# Editing an antibody against a helical site on alsin

A tyrosine stood at the heart of a largely helical site on human alsin (ALS2), where the second and third heavy-chain binding loops of an antibody Fv both rested against it. All structures and binding outcomes described here were computed, not measured.

Target sequence: GYIASLHELATTERRFYSKLSDIKSQILRPLLSLENLGTTTTVQLLQEVASRFSKLCYLIGQHGASLSSFLHGVKEARSLVILKHSSLFLDSYTEYCTSITNFLVMGGFQLLAKPAIDFLNKNQELLQDLSEVNDENTQLMEILNTLFFLPIRRLHNYAKVLLKLATCFEVASPEYQKLQDSSSCYECLALHLGRK

Starting antibody: VH: EVQLVESGAEVKKPGSSVKVSCKASGGTFSDYAISWVRQAPGQGPEWMGGIIPIFDTARYAPKFQGRVTITADDFAGTVYMELSSLRSEDTAMYYCARESYWGDYFDYWGKGTTVTVSS VL: QSVLTQPPSVSAAPGQKVTISCSGSSSNIGDNYVSWYQQLPGTAPKLLIYDNNKRPSGIPDRFSGSKSGTSATLGITGLQTGDEANYYCGTWDSSLSAGYVFGGGTKLTVL

Here is the predicted structure of the unmutated complex.
């Protein structure tokens, strides 16, 4: 029902935030602190990825923290940020996907300098764990690609939760319509970004 | 490109309150944490608190807890800071500043607005 | 009342080098990334250094930062008269919801 769906959103958002936070603190910030990362162009593209990743991590963390008000009945579902401010969330995911796509198209992690590659190799076990790749024989570059596309998979989850919430309202109600429309927006974007 | 603009200077009597606004131009605003930082004459900056407009969640420095209220109108893209029970020590330049997503530092600052509390 | 301690002033001649220290504790500088802000006379503070030692776009490489333990240092080489300003360190303090803290500031005079 309604509370169960909000609890699912809150629990999964907290879990997802924890994963993104670990990627930022244990991989991205240490990597970008290295003196020799690569060419100017490669470094600029990676910095853009990091900037957009950090924005998503921050928004997801704050969204997760905000959900207690909904679980305790203080706020109504129409005030959910992923519903009320869906365009800002959708734009943030699009900006991130653009940044990682641009980086990967230009050669991606393969073009990093040796100190950066050595750092990533040293942390391969952590990267595998964070990426949730099950095959222990998966190459480092595939692990990195999977890892940095994890945020896009979250869009499907938002679409699903919004649809579950919609079923708690009358089909003719404005709440139902808004939840249904927003769910469709998140799903459409997820499918669009997934083709990349 | 991002520019933060505070409302105009204010002269207030002790015991009253002041409400200062901050609005951004040239960039996104409502999904960033916007902080209020004050600086008394000859002193260093002092963080008062902040808010993320779309989440409507404010944080306050312990020194100002109970006297400061930070709110946002996410539709208008405006953040407000209200400081009550004004004293002469509250005479300062008041800045809004945007917090970076990357780290917890302020990458853009407004020009500031003066609040003068005269006896 | 500043949580972070800076010398009140430093001075040096044009072309020389100066360092500005910032001393804190494990809950702030020790556990968190340090930023530095420049405040030219009559202006708002401006970000100069983030993540202990990184420069935003537009900040020349003669500005540098470092951190060791609970202390941070801002370095300025090739001093110019336009560098005459107040300099503040800043960081989060993890203790008891203390929030963001600034140093008291260091006035740099270029003689």

Numbering runs sequentially along each chain, not by an antibody scheme. Antibody residues are labelled heavy or light, and unlabelled residues belong to alsin.

That tyrosine, Y58, met heavy I52 and heavy Y101. To one side, heavy W102 lay against K24, L28, R29, L32, A50 and S54. To the other, heavy F55 covered L59, Q62, H63 and V81. Salt bridges joined heavy D31 to K55, heavy D74 to K84 and light D51 to R29. Each step edited the current lead, meaning the best design up to that point.

## Step 1

The prediction suggested that heavy R59→K + heavy F106→M + heavy Y108→V left the antibody about as potent a binder as the starting design. The first position lay in CDR-H2 and the others in CDR-H3, but none held a steady contact with alsin before or after. Their lack of involvement probably explained the tolerance, and the starting design remained the current lead.

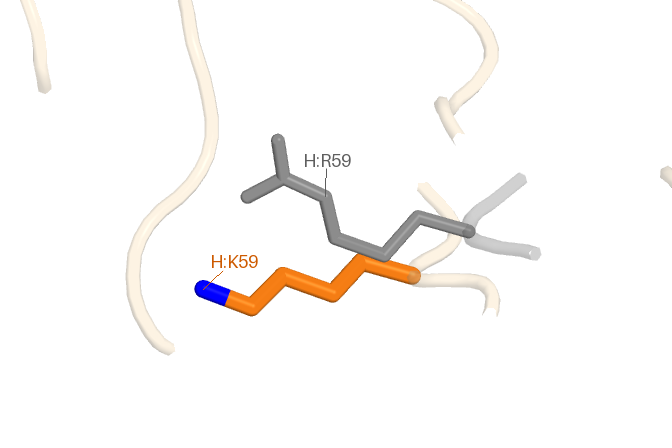
Heavy R59→K, with the old side chain gray and the new one orange; alsin residues, blue in close-ups, were too distant to draw. In every panel, a dashed line is a polar contact in that particular model; the discussion ignores those that don't recur across predictions.

## Step 2

According to the prediction, heavy A33→I + heavy I52→Y + heavy I54→Q + heavy W102→E made the antibody far worse at holding alsin. Previously, heavy A33 had grazed Y58, heavy I52 had met Y58 and Q62, and heavy I54 had touched H85. Afterward, the antibody could not be placed reliably.

Putting a carboxylate where the tryptophan had covered L28 and L32 plausibly cost nonpolar packing, while the larger side chains may have crowded Y58. No single edit could be blamed, and all were discarded.

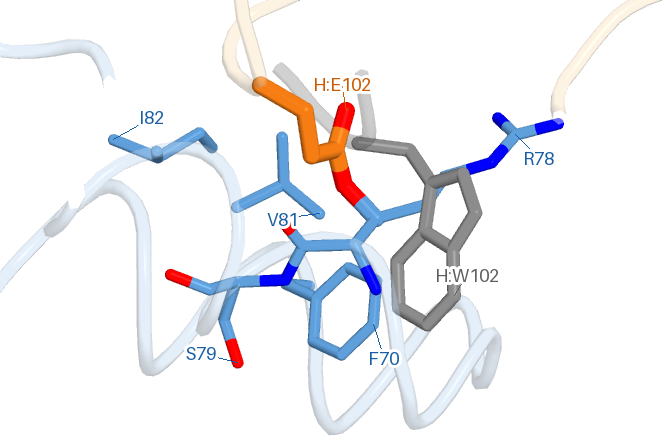
Heavy W102→E, with the old antibody laid onto the new pose and alsin F70, R78, S79, V81 and I82 drawn.

## Step 3

With heavy I52→L + heavy F55→Q + heavy Y101→D, binding was expected to be far poorer. No trustworthy pose emerged. The edits reshaped the side chain beside Y58 and Q62 and removed two aromatic rings, including that of heavy Y101, which had lain along S54, K55 and Y58. Glutamine and aspartate probably could not replace such broad packing surfaces. The current lead stood.

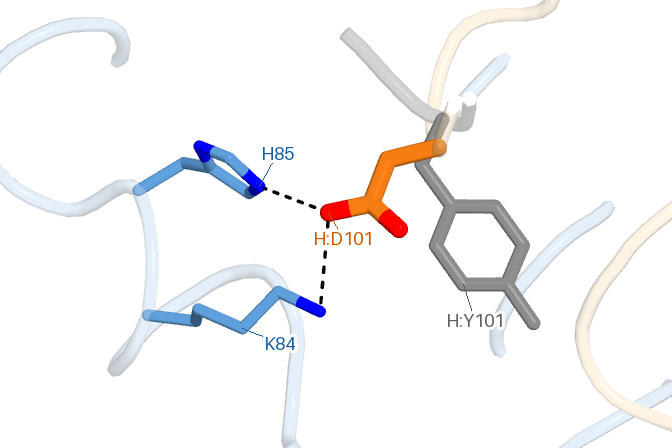
Heavy Y101→D, with the old antibody overlaid on the new pose and alsin K84 and H85 drawn.

## Step 4

The computed effect of heavy D56→G + heavy T57→E + heavy R59→K + light K54→R on binding was slightly favorable. In CDR-H2, the longer heavy E57 just reached S69, while heavy positions 56 and 59 stayed out of steady contact. In CDR-L2, light K54 had hydrogen-bonded to the L32 backbone and leaned on S33, whereas the arginine rested against L32.

Glutamate can accept a hydrogen bond from serine, so the approach to S69 may have helped, though it was not tested alone. All four edits were carried forward.

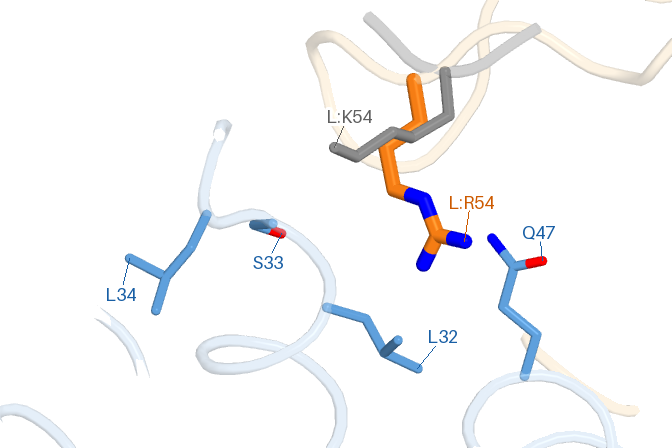
Light K54→R beside alsin L32, S33, L34 and Q47.

## Step 5

Once the antibody acquired heavy S30→R + heavy D31→L + heavy E57→T, the complex was predicted to be slightly less stable. In CDR-H1, heavy D31 had paired with K55 and touched L88. Leucine lay against K55, L59 and L88 but could form no salt bridge. Heavy R30 newly brushed H85, and heavy T57 fell short of S69. The added packing may not quite have repaid the lost charge pair, and the edits were dropped.

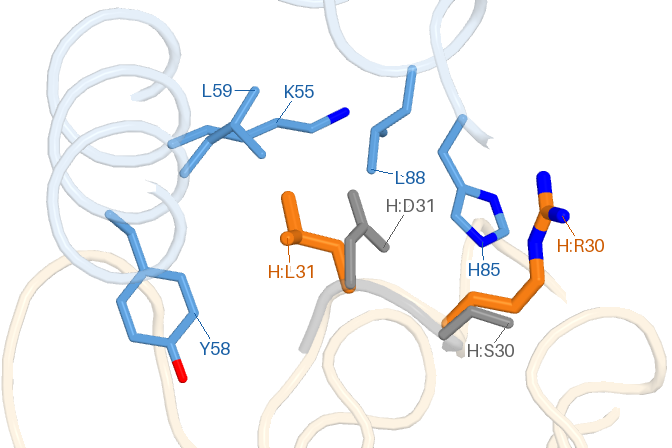
Heavy D31→L + heavy S30→R with alsin K55, Y58, L59, H85 and L88.

## Step 6

Under heavy K59→E + light R54→W, the modelled interface became far weaker. Light R54 had touched L32, heavy K59 had lacked a steady partner, and the edited antibody had no dependable placement. A rigid indole may have fitted badly where flexible, positive side chains had served, but the charge reversal at heavy position 59 could also have contributed. Neither edit was kept.

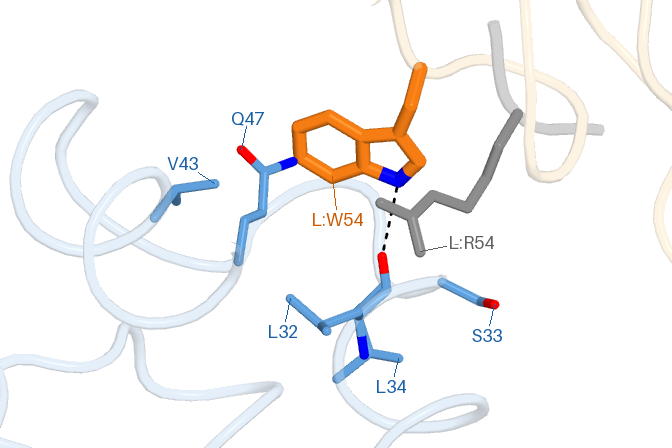
Light R54→W with alsin L32, S33, L34, V43 and Q47.

## Step 7

Heavy I54→L + heavy E57→T + heavy K59→E was predicted to render the antibody less potent at binding than the current lead. Heavy I54 had touched H85, and leucine reached both H85 and L88. However, the glancing contact with S69 vanished, as did the salt bridge between K84 and the unedited framework residue heavy D74. Heavy position 59 still had no steady partner. The polar losses may have outweighed the extra packing, and the current lead was retained.

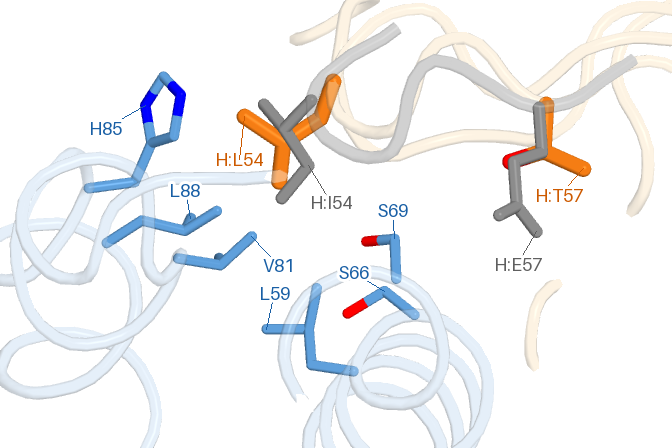
Heavy I54→L + heavy E57→T with alsin L59, S66, S69, V81, H85 and L88.

## Step 8

By the prediction, heavy S30→R + heavy D31→E made the antibody better at holding alsin. Where serine had made no steady contact, heavy R30 hydrogen-bonded to H85 and lay against L88. Heavy E31 preserved the K55 salt bridge and the L88 contact, and its longer side chain also packed against K55.

In step 5, the same arginine had only brushed H85, in a design with no acid at heavy position 31 or 57. The comparison suggested that extra reach helped when existing polar contacts survived. Both edits entered the current lead.

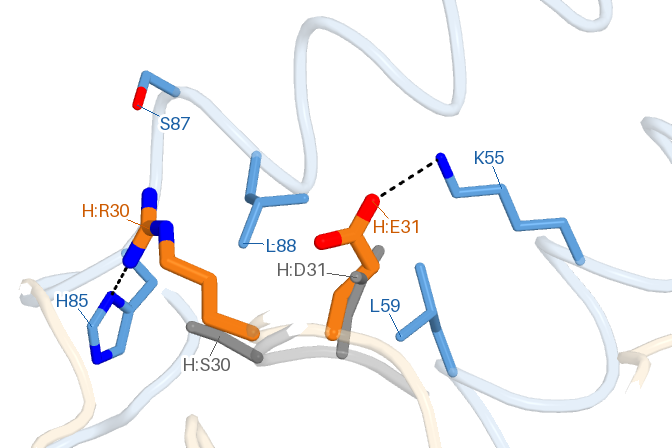
Heavy D31→E + heavy S30→R with alsin K55, L59, H85, S87 and L88.

## Step 9

With heavy E31→D + heavy I54→L + heavy E57→T, predicted binding was much poorer. Aspartate kept the salt bridge but no longer packed against K55, leucine touched H85 and L88 as isoleucine had, and threonine lost S69. Elsewhere, heavy R30 left L88, and heavy D74 lost both its salt bridge to K84 and its hydrogen bond to H85.

As in step 7, heavy I54→L + heavy E57→T coincided with a broken framework salt bridge, hinting that modest edits could shift neighboring contacts. The set was discarded.

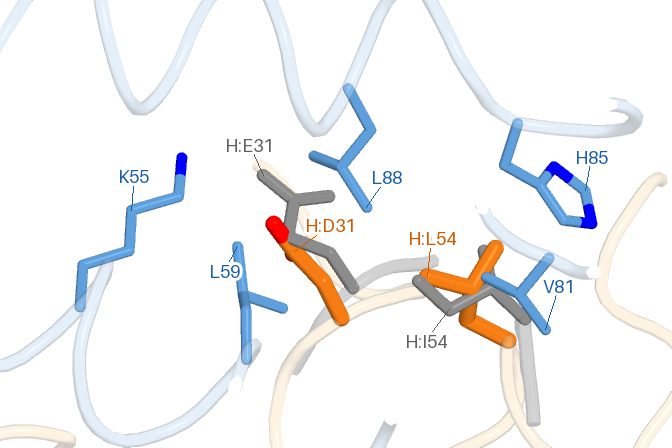
Heavy E31→D + heavy I54→L with alsin K55, L59, V81, H85 and L88.

## Step 10

The computed effect of light N32→K on binding was essentially null. Neither side chain at this CDR-L1 position engaged alsin steadily. Light R54, whose contact with L32 varied among the models, regained it, while heavy I54 lost its contact with L88. The edit was not adopted.

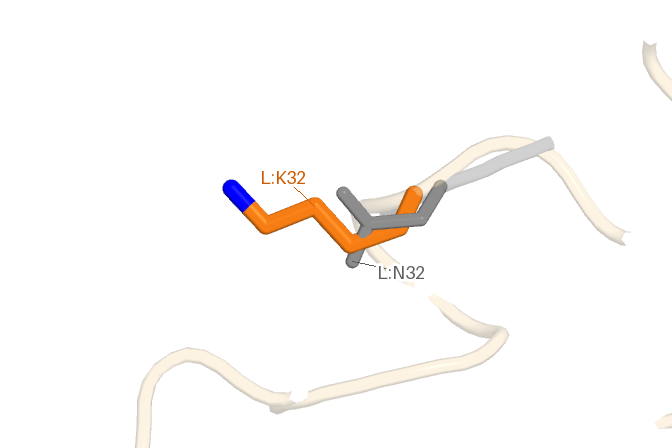
Light N32→K, with no alsin residue near enough to draw.

## Step 11

When the antibody acquired heavy Y32→W + heavy R98→K + light D31→N, the complex was predicted to be more stable. These positions, in CDR-H1, CDR-H3 and CDR-L1 respectively, made no steady contact before or after, so the contacts did not explain the gain. An effect on loop shape or electrostatics was possible but unproven. The three edits joined the current lead together.

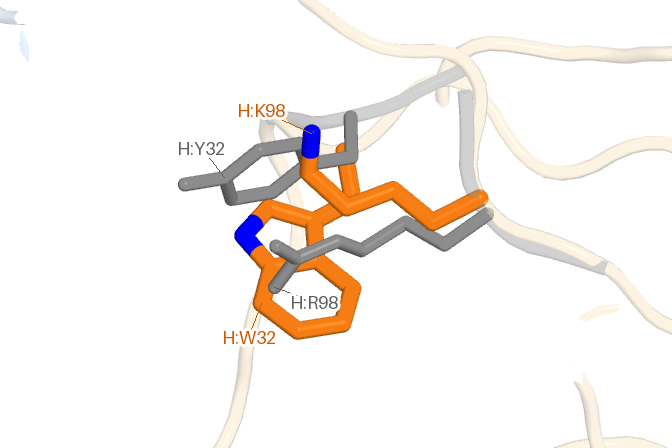
Heavy Y32→W + heavy R98→K, with no alsin residue close enough to appear.

## Step 12

Under light N53→K, the modelled interface became neither appreciably stronger nor weaker. The asparagine in CDR-L2 had lacked a steady partner, and lysine only grazed S33. Light R54 again picked up L32, while hydrogen bonds that the current lead made from heavy R30 to H85 and from heavy E57 to S69 disappeared. Gains and losses may have cancelled, and the edit was set aside.

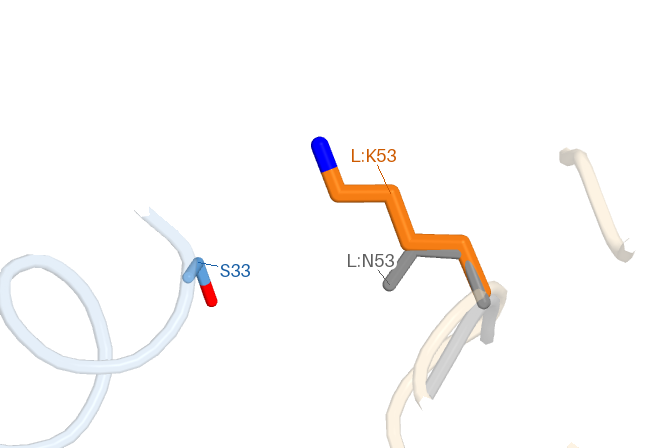
Light N53→K beside alsin S33.

## Step 13

Light N32→K + light N53→K was predicted to leave binding potency about equal to that of the current lead. Light K32 remained unengaged, but light K53, unlike the asparagine, rested on S33 and hydrogen-bonded to its backbone. Light R54 gained L32, heavy F55 traded S66 for L59, and heavy W102 stopped packing against K24. A new hydrogen bond at the rim thus brought no evident net benefit, and neither edit was kept.

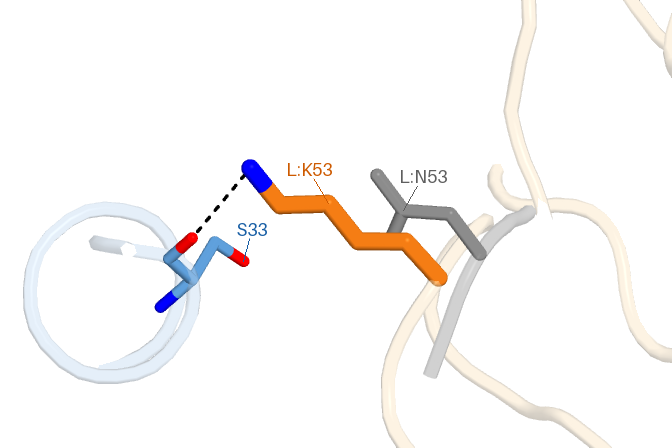
Light N53→K in the double variant, with alsin S33.

## Step 14

According to the prediction, heavy A33→I + heavy F55→Y + heavy W102→F made the antibody far worse at holding alsin. In the current lead, heavy A33 sat against Y58, heavy F55 covered Q62, H63, S66 and V81, and heavy W102 occupied the patch around L28 and L32. The variant could not be positioned with confidence.

Isoleucine may have crowded Y58, as suspected in step 2. Alternatively, the added hydroxyl may have fitted poorly, or phenylalanine may have underfilled the tryptophan's place. All three edits were dropped.

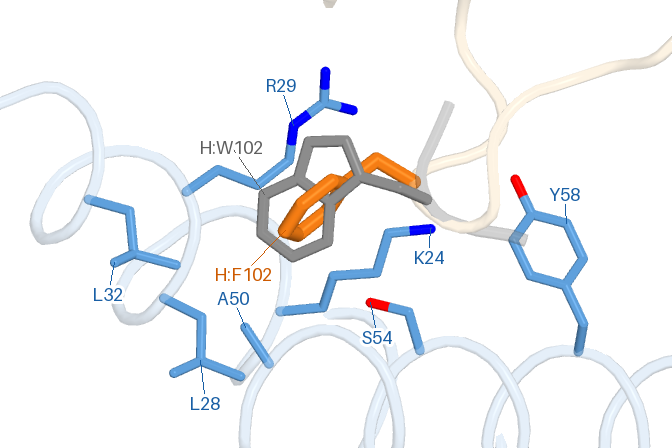
Heavy W102→F with alsin K24, L28, R29, L32, A50, S54 and Y58.

## The resulting design

The best design came from step 11 and was predicted to bind far better than the start, with a confidently modelled interface. It carried heavy-chain S30→R + D31→E + Y32→W + D56→G + T57→E + R59→K + R98→K and light-chain D31→N + K54→R.

Final sequence: VH: EVQLVESGAEVKKPGSSVKVSCKASGGTFREWAISWVRQAPGQGPEWMGGIIPIFGEAKYAPKFQGRVTITADDFAGTVYMELSSLRSEDTAMYYCAKESYWGDYFDYWGKGTTVTVSS VL: QSVLTQPPSVSAAPGQKVTISCSGSSSNIGNNYVSWYQQLPGTAPKLLIYDNNRRPSGIPDRFSGSKSGTSATLGITGLQTGDEANYYCGTWDSSLSAGYVFGGGTKLTVL

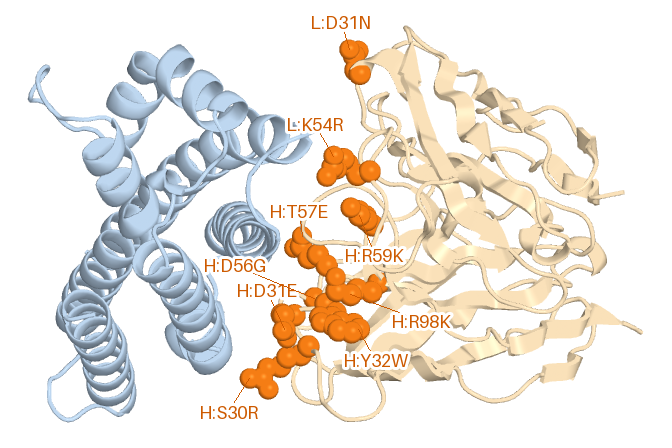
The whole final complex, with alsin pale blue, the antibody pale orange and side chains that differ from the start as orange spheres.

## What alsin asked of a binder

The predictions favored keeping the original core: small heavy A33 and aliphatic heavy I52 against Y58, aromatic heavy F55 and heavy Y101 on either side, and the large indole of heavy W102 over L28 and L32. Heavy Y101 and heavy W102 also made backbone hydrogen bonds to K24.

Around that core, they favored long, charged side chains, with heavy R30 at H85, heavy E31 at K55 and heavy E57 at S69. Heavy I54 covered H85 and L88, framework residues heavy D74 and heavy F75 engaged K84 and H85, and light Y33 and light D51 held R29.

They disfavored every set of edits that altered the core, even one that kept the rings aromatic, along with sets containing heavy I54→L, heavy E57→T, heavy K59→E or light R54→W. None of these was tested alone, so the cautions applied to combinations. Extra lysines on the light-chain rim offered no predicted gain, and the more promising course was to extend contacts around the core while preserving its packing and the surrounding salt bridges.